The binder covers a mostly strand-built surface of a TOBE domain-containing protein from an unclassified Persephonella, along with neighbouring loops and a short helical stretch. Lysines are scattered among the hydrophobic side chains of this face. The binder is a 90-residue miniprotein that meets it mainly through its second and third helices. All structures and outcomes here are computed, and none has been measured.

Target sequence: MNKISGEIVEISSSENISLIAVNTGSRILYSLVVETPETAKYLKIGEKIYLLVKETEIALAKDMQSCQTSFLNQINCTVEKIISGKVLSKIVLNCETCQLKSILPSKAIKQMSLKENENVVALIKANEITIMEANG

Starting binder sequence: GKYVLFYDPKKEGSKENKRRARIYTELIKNAKDNDTFIVQYGGKPQISSGKILKSQLEAVIEIYNNDEDDDEDEDEKLEEIVDTVFQLLQ

Structure prediction before any mutation:
């Protein structure tokens, strides 16, 4: 599980769903939650939290110049290490001020010809980031 | 048989998660293909089989066995393996 420290800076809610903007120091990341400020006390501007992201939910792209996507979370990284199995590979990423780990099909890594020290963008859907309260 | 497995990814590094990772790794390795598993990952239950979990465990273990630079202790390694296997069910 990847864990990124941050602070809530914006909340946009409709009925039972909220889009949460979180300042991680290096960039704003977004989490889509089925909670609102009325149903979850921790959902307030200035709250210090952790963003949790599964390794299996981090996609990678290279050469994304001028590409428009629906990924609200795009993090500039370099590939530190690639550990390949037959079916799955683990990629260790240096991402601005944090380290992230991604687990992807080895076929995708081969098709990309991904190598250590390459620049990549980590892509994460807002609904695949969860929030953990930092007070526990 | 039928098994219920608990894993809380928020408690990474805890004595309980390390103990569970050791036990669950051995239990899954020795499972029959038609054994039923209920996996509660962070409190969310998922149903799986011995066949699925054994296949996922093998694929994940292969990554960690291929890491020539790995200096992690065995308990930390098993935690990462089990966490990844349970992520693949989500």
């Amino acid at each position: 599980m990847n864990k990124i420290s941050g602070e809530i800076v914006e909340i946009s809610s409709s009925e039972n769903i909220s889009l949460i903007a979180v300042n991680t120091g290096s960039r704003i990341l977004y989490s889509l939650v089925v909670e609102t400020p009325e149903t979850a006390k921790y959902l307030k501007i200035g709250e210090k939290i952790y963003l949790l992201v599964k390794e299996t939910e981090i996609a990678l792209a290279k050469d994304m110049q001028s590409c428009q996507t629906s990924f609200l979370n795009q993090i500039n990284c370099t590939v530190e290490k690639i550990i390949s199995g037959k079916v799955l590979s683990k990629i260790v990423l240096n991402c601005e001020t944090c380290q992230l780990k991604s687990i992807l099909p080895s076929k995708a890594i081969k098709q990309m010809s991904l190598k250590e020290n390459e620049n990549v963008v980590a892509l994460i859907k807002a609904n695949e980031i969860t929030i953990m309260e930092a007070n526990g | 048989g039928k098994y219920v497995l608990f894993y809380d990814p928020k408690k990474e590094g805890s004595k309980e998660n390390k103990r569970r990772a050791r036990i669950y790794t051995e239990l899954i390795k020795n499972a029959k293909d038609n054994d039923t598993f209920i996996v509660q990952y962070g409190g969310k239950p998922q149903i799986s089989s011995g066949k699925i979990l054994k296949s996922q465990l093998e694929a994940v273990i292969e990554i960690y066995n291929n890491d020539e630079d790995d200096d992690e202790d065995e308990d930390e390694k098993l935690e990462e393996i089990v966490d990844t296997v349970f992520q693949l069910l989500q």

Each variant makes one substitution in the binder and is compared with the incumbent, the best design up to that point.

## Glu68Lys

What does reversing a loop charge with Glu68Lys do? It is predicted to be neutral. Neither side chain keeps a steady contact with the target, so the charge has no direct partner to gain or lose. The starting design remains the incumbent.

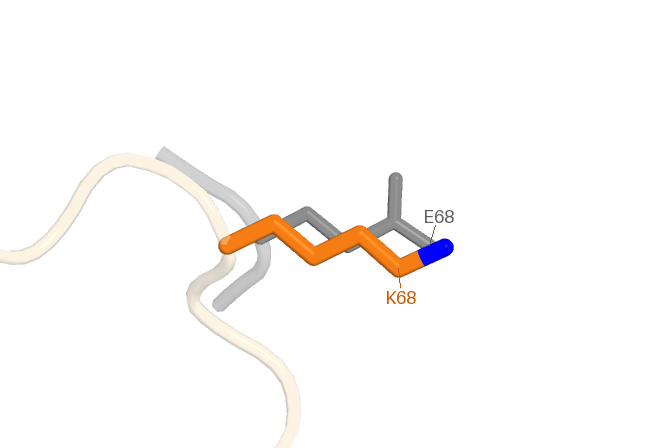
Binder Glu68Lys, with no target residue near enough to draw; close-ups show the old side chain in gray, the new in orange and target residues in blue. The close-ups each come from a single predicted structure, whose polar contacts are dashed; the text counts only contacts that most of the models share.

## Glu12Asp

Does shortening a loop acid with Glu12Asp matter? The prediction is about level, and Glu12 stays. Glutamate only grazes target Met1 and aspartate has no lasting contact, so that slight touch seems dispensable.

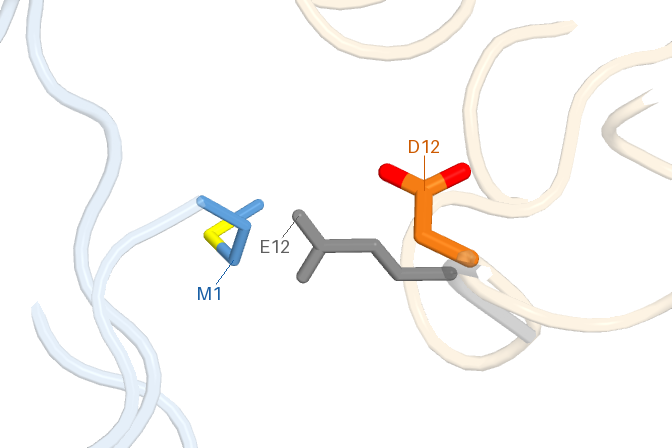
Binder Glu12Asp with target Met1.

## Thr84Phe

How does Thr84Phe fare in the third helix? It comes out far behind in the prediction and is dropped. Threonine rests against target Ile103, whereas the phenylalanine variant cannot be placed reliably on the target. The ring is probably too large for the space.

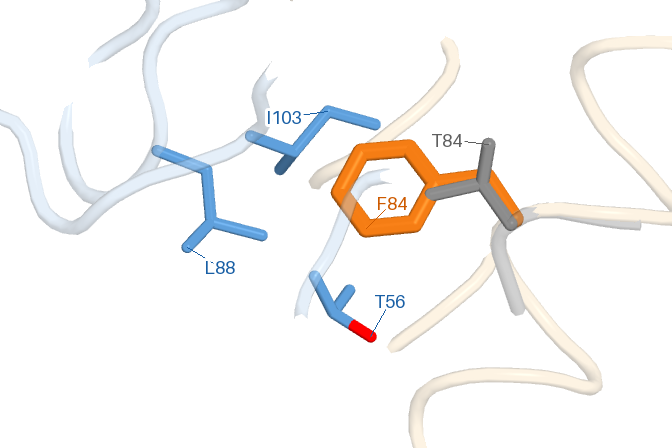
Binder Thr84Phe with target Thr56, Leu88 and Ile103.

## Asp67Ile

What follows from Asp67Ile, in the loop after the second helix? The substitution is predicted to be strongly deleterious, so Asp67 stays. Aspartate forms a salt bridge with target Lys81 and lies against target Ile83. Isoleucine might suit the hydrophobic neighbour but offers the lysine nothing, which may explain why no dependable complex emerges.

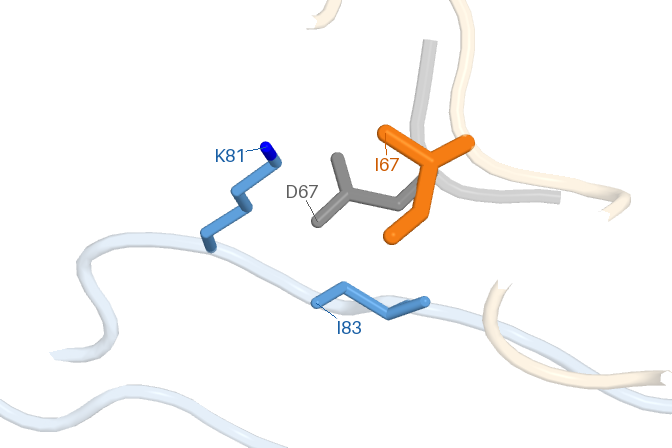
Binder Asp67Ile with target Lys81 and Ile83.

## Leu88Ala

What is the effect of trimming the third helix's leucine with Leu88Ala? The variant falls far behind in the prediction and is discarded. Binder Leu88 leans on target Thr56, and with alanine the binding arrangement becomes uncertain. Removing so much hydrophobic bulk could leave a gap at the interface or loosen the binder's own packing.

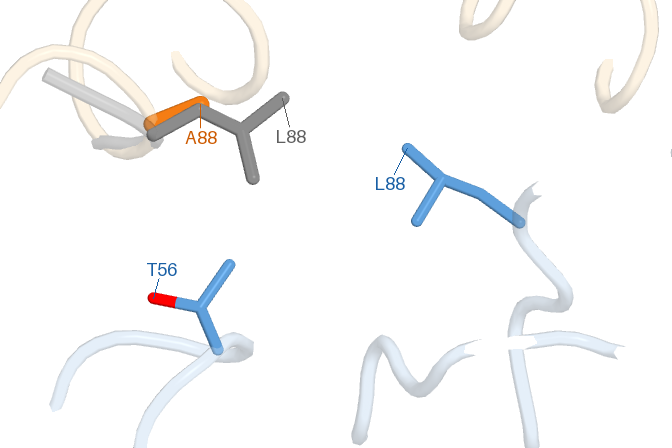
Binder Leu88Ala with target Thr56 and Leu88.

## Asp67Asn

How does an amide of similar size, Asp67Asn, compare? It is predicted to be deleterious and is not kept. Asparagine still lies against target Ile83, but the salt bridge to target Lys81 becomes a hydrogen bond. Further away, binder Gln87 loses hydrogen bonds to the side chains of target Glu55 and Thr56, and binder Leu88 parts from Thr56. Together with the isoleucine result, this suggests that the negative charge itself helps seat the binder.

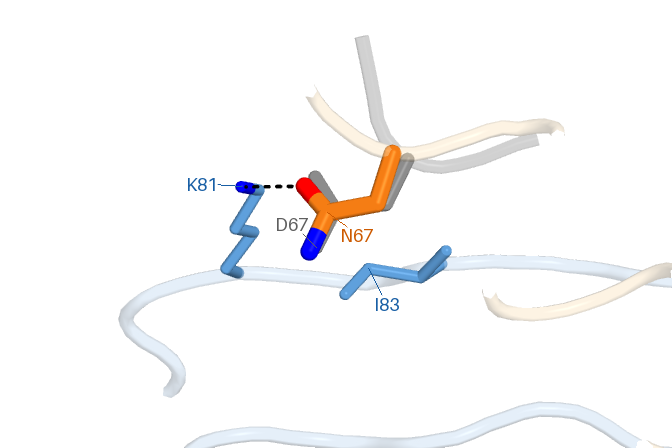
Binder Asp67Asn with target Lys81 and Ile83.

## Asp69Tyr

What about Asp69Tyr, two residues along the same loop? Predicted binding hardly changes, and the incumbent stands. Both side chains only brush target Lys81, so this acid seems far less important than binder Asp67. Binder Leu88 also loses its packing against target Thr56, at no evident cost.

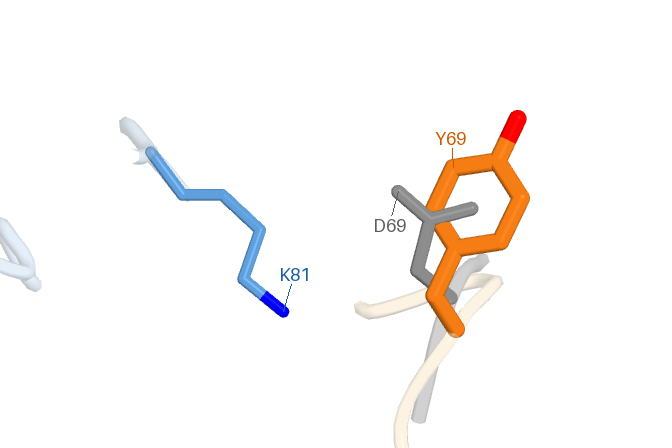
Binder Asp69Tyr with target Lys81.

## Thr25Ile

Does Thr25Ile, in the first helix, make a difference? It comes out ahead in the prediction and becomes the incumbent. Neither residue has a steady target contact. Elsewhere, binder Asp69 settles against target Lys81 while binder Leu88 draws back from target Thr56. These shifts do not clearly explain the gain. Isoleucine may improve the binder's internal packing, but that is conjecture.

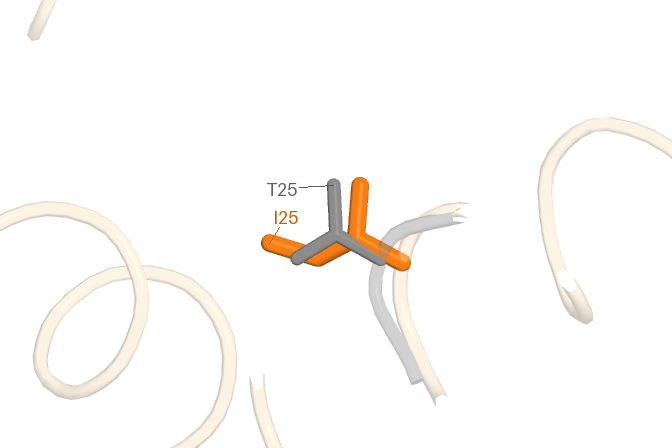
Binder Thr25Ile, with no target residue in drawing range.

## Thr84Val

What happens when Thr84Val exchanges a hydroxyl for a methyl group? The substitution is predicted to be beneficial, and it joins Ile25 in the incumbent. Valine meets target Ile103 as threonine did, with nearly the same shape but a wholly nonpolar surface.

The surrounding contacts rearrange. Binder Ile63 leaves target Ile83 and gains target Ser89 and Ile103, and binder Tyr64 packs against target Lys90. Binder Tyr41 and Asp69 lose their packing with target Met1 and Lys81, respectively. Given the phenylalanine result, the site appears to favor a hydrophobic side chain provided it is compact.

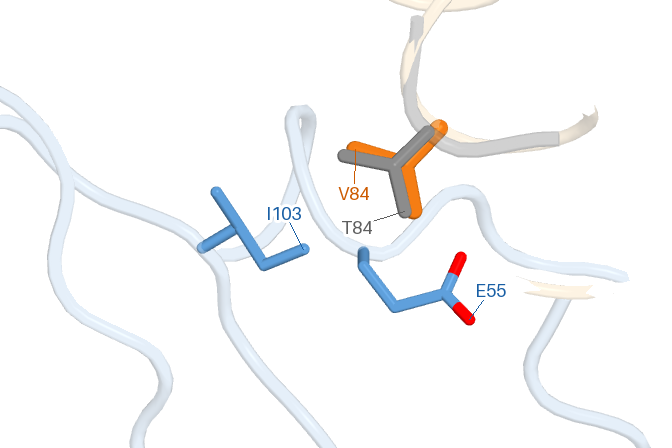
Binder Thr84Val with target Glu55 and Ile103.

## Asp73Ser

Is removing a loop charge with Asp73Ser of any consequence? The variant is predicted to be neutral and is left aside. Neither residue engages the target steadily. Binder Asn66 loses its hydrogen bond to the backbone of target Ser84, apparently without penalty.

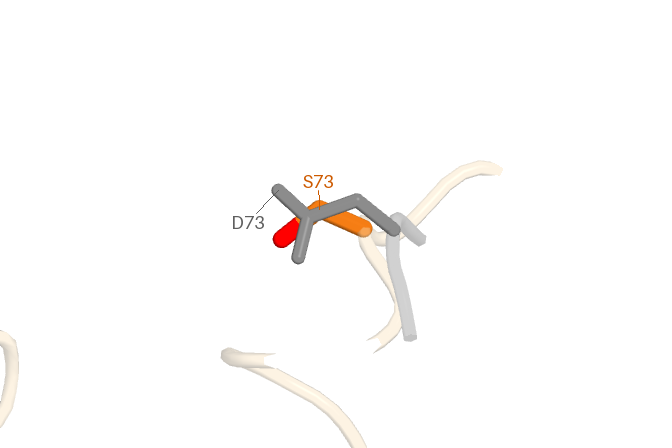
Binder Asp73Ser, with no target residue close enough to show.

## Ile63Asp

How does the second helix respond to Ile63Asp? The variant lands far behind in the prediction, and Ile63 is retained. Isoleucine nestles against target Leu88, Ser89 and Ile103, while aspartate yields no trustworthy placement of the binder. Despite the lysines nearby, this spot is largely hydrophobic, and a carboxylate would probably shed its water there with little in return.

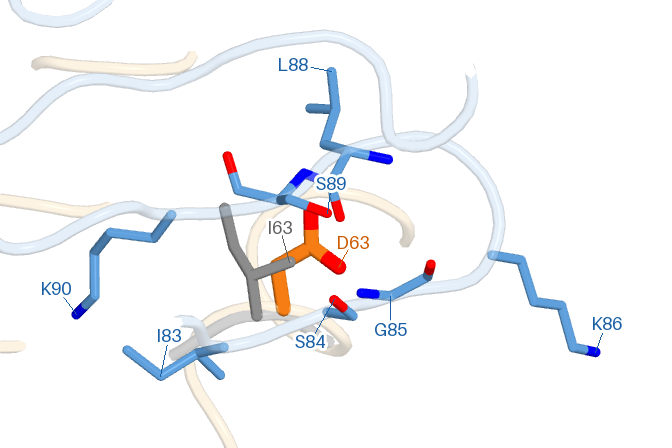
Binder Ile63Asp, overlaid on the earlier design's pose, with target Ile83, Ser84, Gly85, Lys86, Leu88, Ser89 and Lys90.

## Leu27Arg

What does Leu27Arg do in the first helix? It ties with the incumbent in the prediction and is not adopted. Neither leucine nor arginine holds a contact with the target, which may be why so large a chemical change is tolerated.

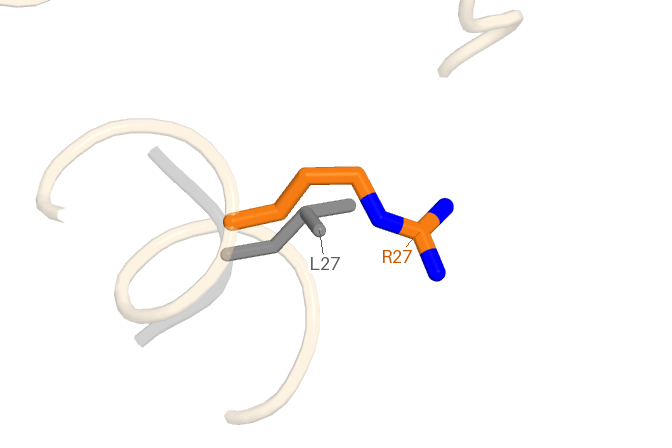
Binder Leu27Arg, with no target residue near enough to appear.

## Glu62Arg

And a charge reversal in the second helix, Glu62Arg? This is predicted to be strongly deleterious, so glutamate stays. Glu62 lies against target Gly85 and hydrogen-bonds to the backbone of target Lys86, whereas arginine merely skims both. Glutamate can accept a hydrogen bond from a backbone NH, which arginine's side chain cannot, and a positive charge may be unwelcome among these lysines.

Binder Ile63 also shifts from target Ile103 to Ile83, and binder Ala59 leaves target Leu88. Target Lys90 trades its salt bridge with binder Asp67 for one with binder Glu80.

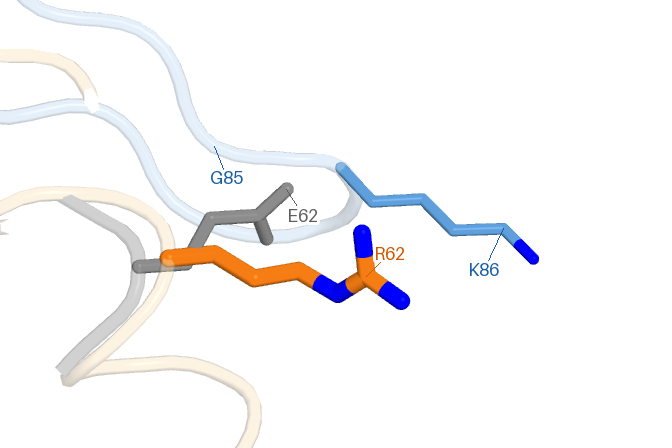
Binder Glu62Arg with target Gly85 and Lys86.

## Gln87Asn

What comes of shortening the third helix's amide with Gln87Asn? The prediction puts it far behind, and it is rejected. Glutamine packs against target Lys54 and Thr56 and hydrogen-bonds to both the backbone and side chains of target Glu55 and Thr56. Asparagine keeps only the Lys54 contact. It carries the same amide, so the likely problem is reach: with one methylene fewer, the group falls short of its partners.

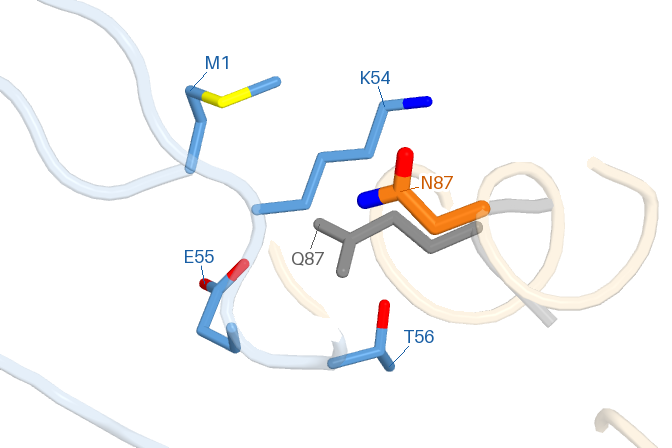
Binder Gln87Asn with target Met1, Lys54, Glu55 and Thr56.

## Thr36Pro

How does Thr36Pro, in the second strand, turn out? It is predicted to be neutral, leaving the incumbent in place. Proline often disrupts strands, but the model seems to accommodate it here, and neither residue makes a steady target contact.

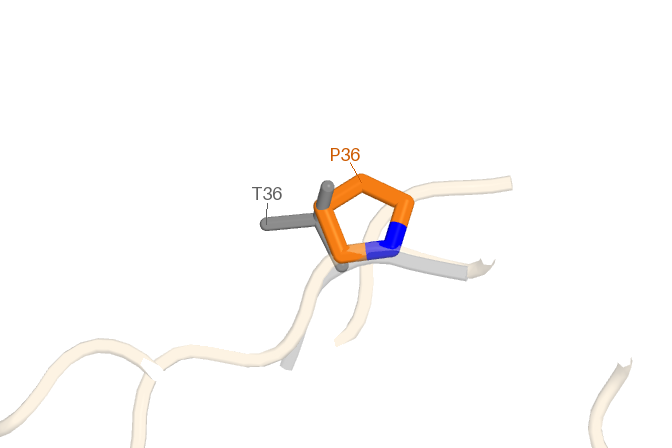
Binder Thr36Pro, with no target residue within drawing distance.

## Ile23Glu

Does adding an acid to the first helix with Ile23Glu change anything? The prediction stays about the same, and Ile23 remains. Neither side chain has a lasting contact with the target, so the new charge finds no lysine there to pair with.

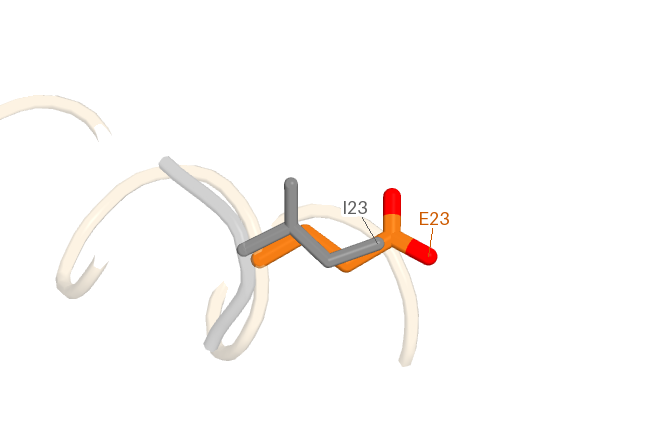
Binder Ile23Glu, with no target residue close enough to draw.

## Glu62Gly

What if Glu62Gly removes a side chain altogether? The variant comes out behind in the prediction and is set aside. Glycine loses the hydrogen bond to the backbone of target Lys86 and scarcely reaches target Gly85. Binder Ile63 moves from target Ser89 and Ile103 to Ile83, and at target Lys90 a salt bridge from binder Glu80 appears as the packing of binder Tyr64 goes.

Both replacements for Glu62 lose the backbone bond, suggesting that it steadies the second helix on the target. Arginine's added bulk and positive charge may account for its larger penalty.

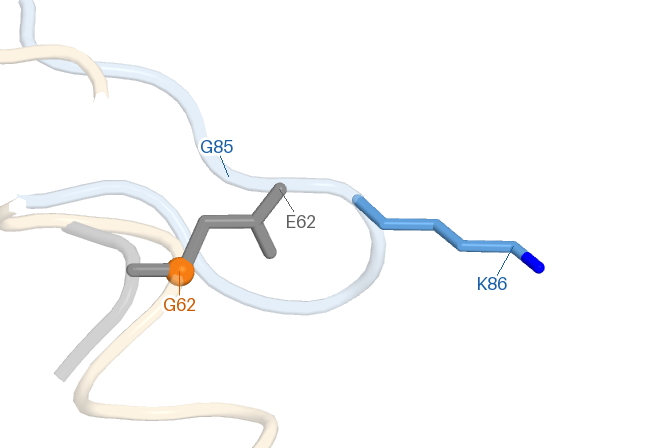
Binder Glu62Gly with target Gly85 and Lys86.

## Lys10Asp

What is the result of Lys10Asp, in a loop near the binder's start? It is predicted to be strongly deleterious, and lysine is kept. Both residues pack against target Met132, so the contacts do not explain the loss. Lysine's length or its positive charge might matter, and this variant changes both.

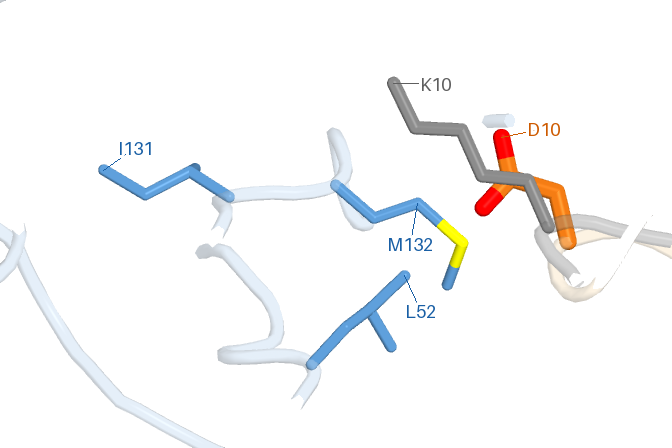
Binder Lys10Asp with target Leu52, Ile131 and Met132.

## Leu88Ile

How does the isomer swap Leu88Ile compare? It comes out behind in the prediction and is not carried forward. In this background, either side chain makes only glancing contact with target Thr56 and Leu88, though the variant loses the packing of binder Tyr64 against target Lys90. Since alanine also fared poorly, leucine's size and shape may support the arrangement of the binder's helices more than any direct contact.

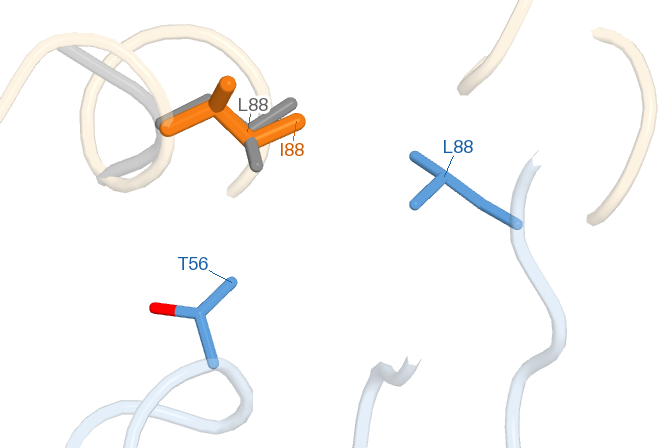
Binder Leu88Ile with target Thr56 and Leu88.

## What this target wants from a binder

The best design overall carries Thr25Ile and Thr84Val. It comes out far ahead of the starting design in the prediction, and its interface is modelled with confidence.

Final binder sequence: GKYVLFYDPKKEGSKENKRRARIYIELIKNAKDNDTFIVQYGGKPQISSGKILKSQLEAVIEIYNNDEDDDEDEDEKLEEIVDVVFQLLQ

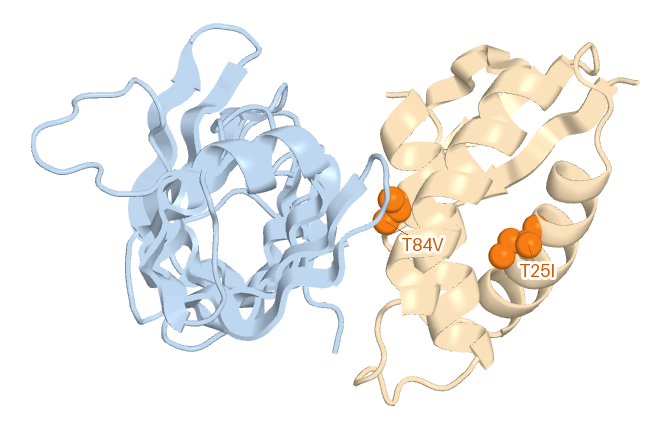
The final complex, with the target in pale blue, the binder in pale orange and the side chains that differ from the start as orange spheres.

The predictions favor a compact hydrophobic centre, with binder Ile63 against target Leu88, Ser89 and Ile103, and binder Val84 against that same Ile103. Around it they favor well-placed polar groups. Binder Asp67 supplies a negative charge for target Lys81 and Lys90, binder Glu62 hydrogen-bonds to the backbone of target Lys86, and binder Gln87 has the length to reach target Glu55 and Thr56. Binder Glu72 and Glu80 also pair with target Lys101 in the final model, though neither was varied.

Binder Lys10, Ile25 and Leu88 are preferred over the alternatives tried, for reasons their contacts leave unclear. Binder positions 12, 23, 27, 36, 68, 69 and 73 each tolerate the substitution tested.

In the binder, the predictions argue against an acid at 63 or 10, a bulky ring at 84, an uncharged residue at 67, arginine or glycine at 62, a shorter amide at 87, and a smaller or differently branched side chain at 88.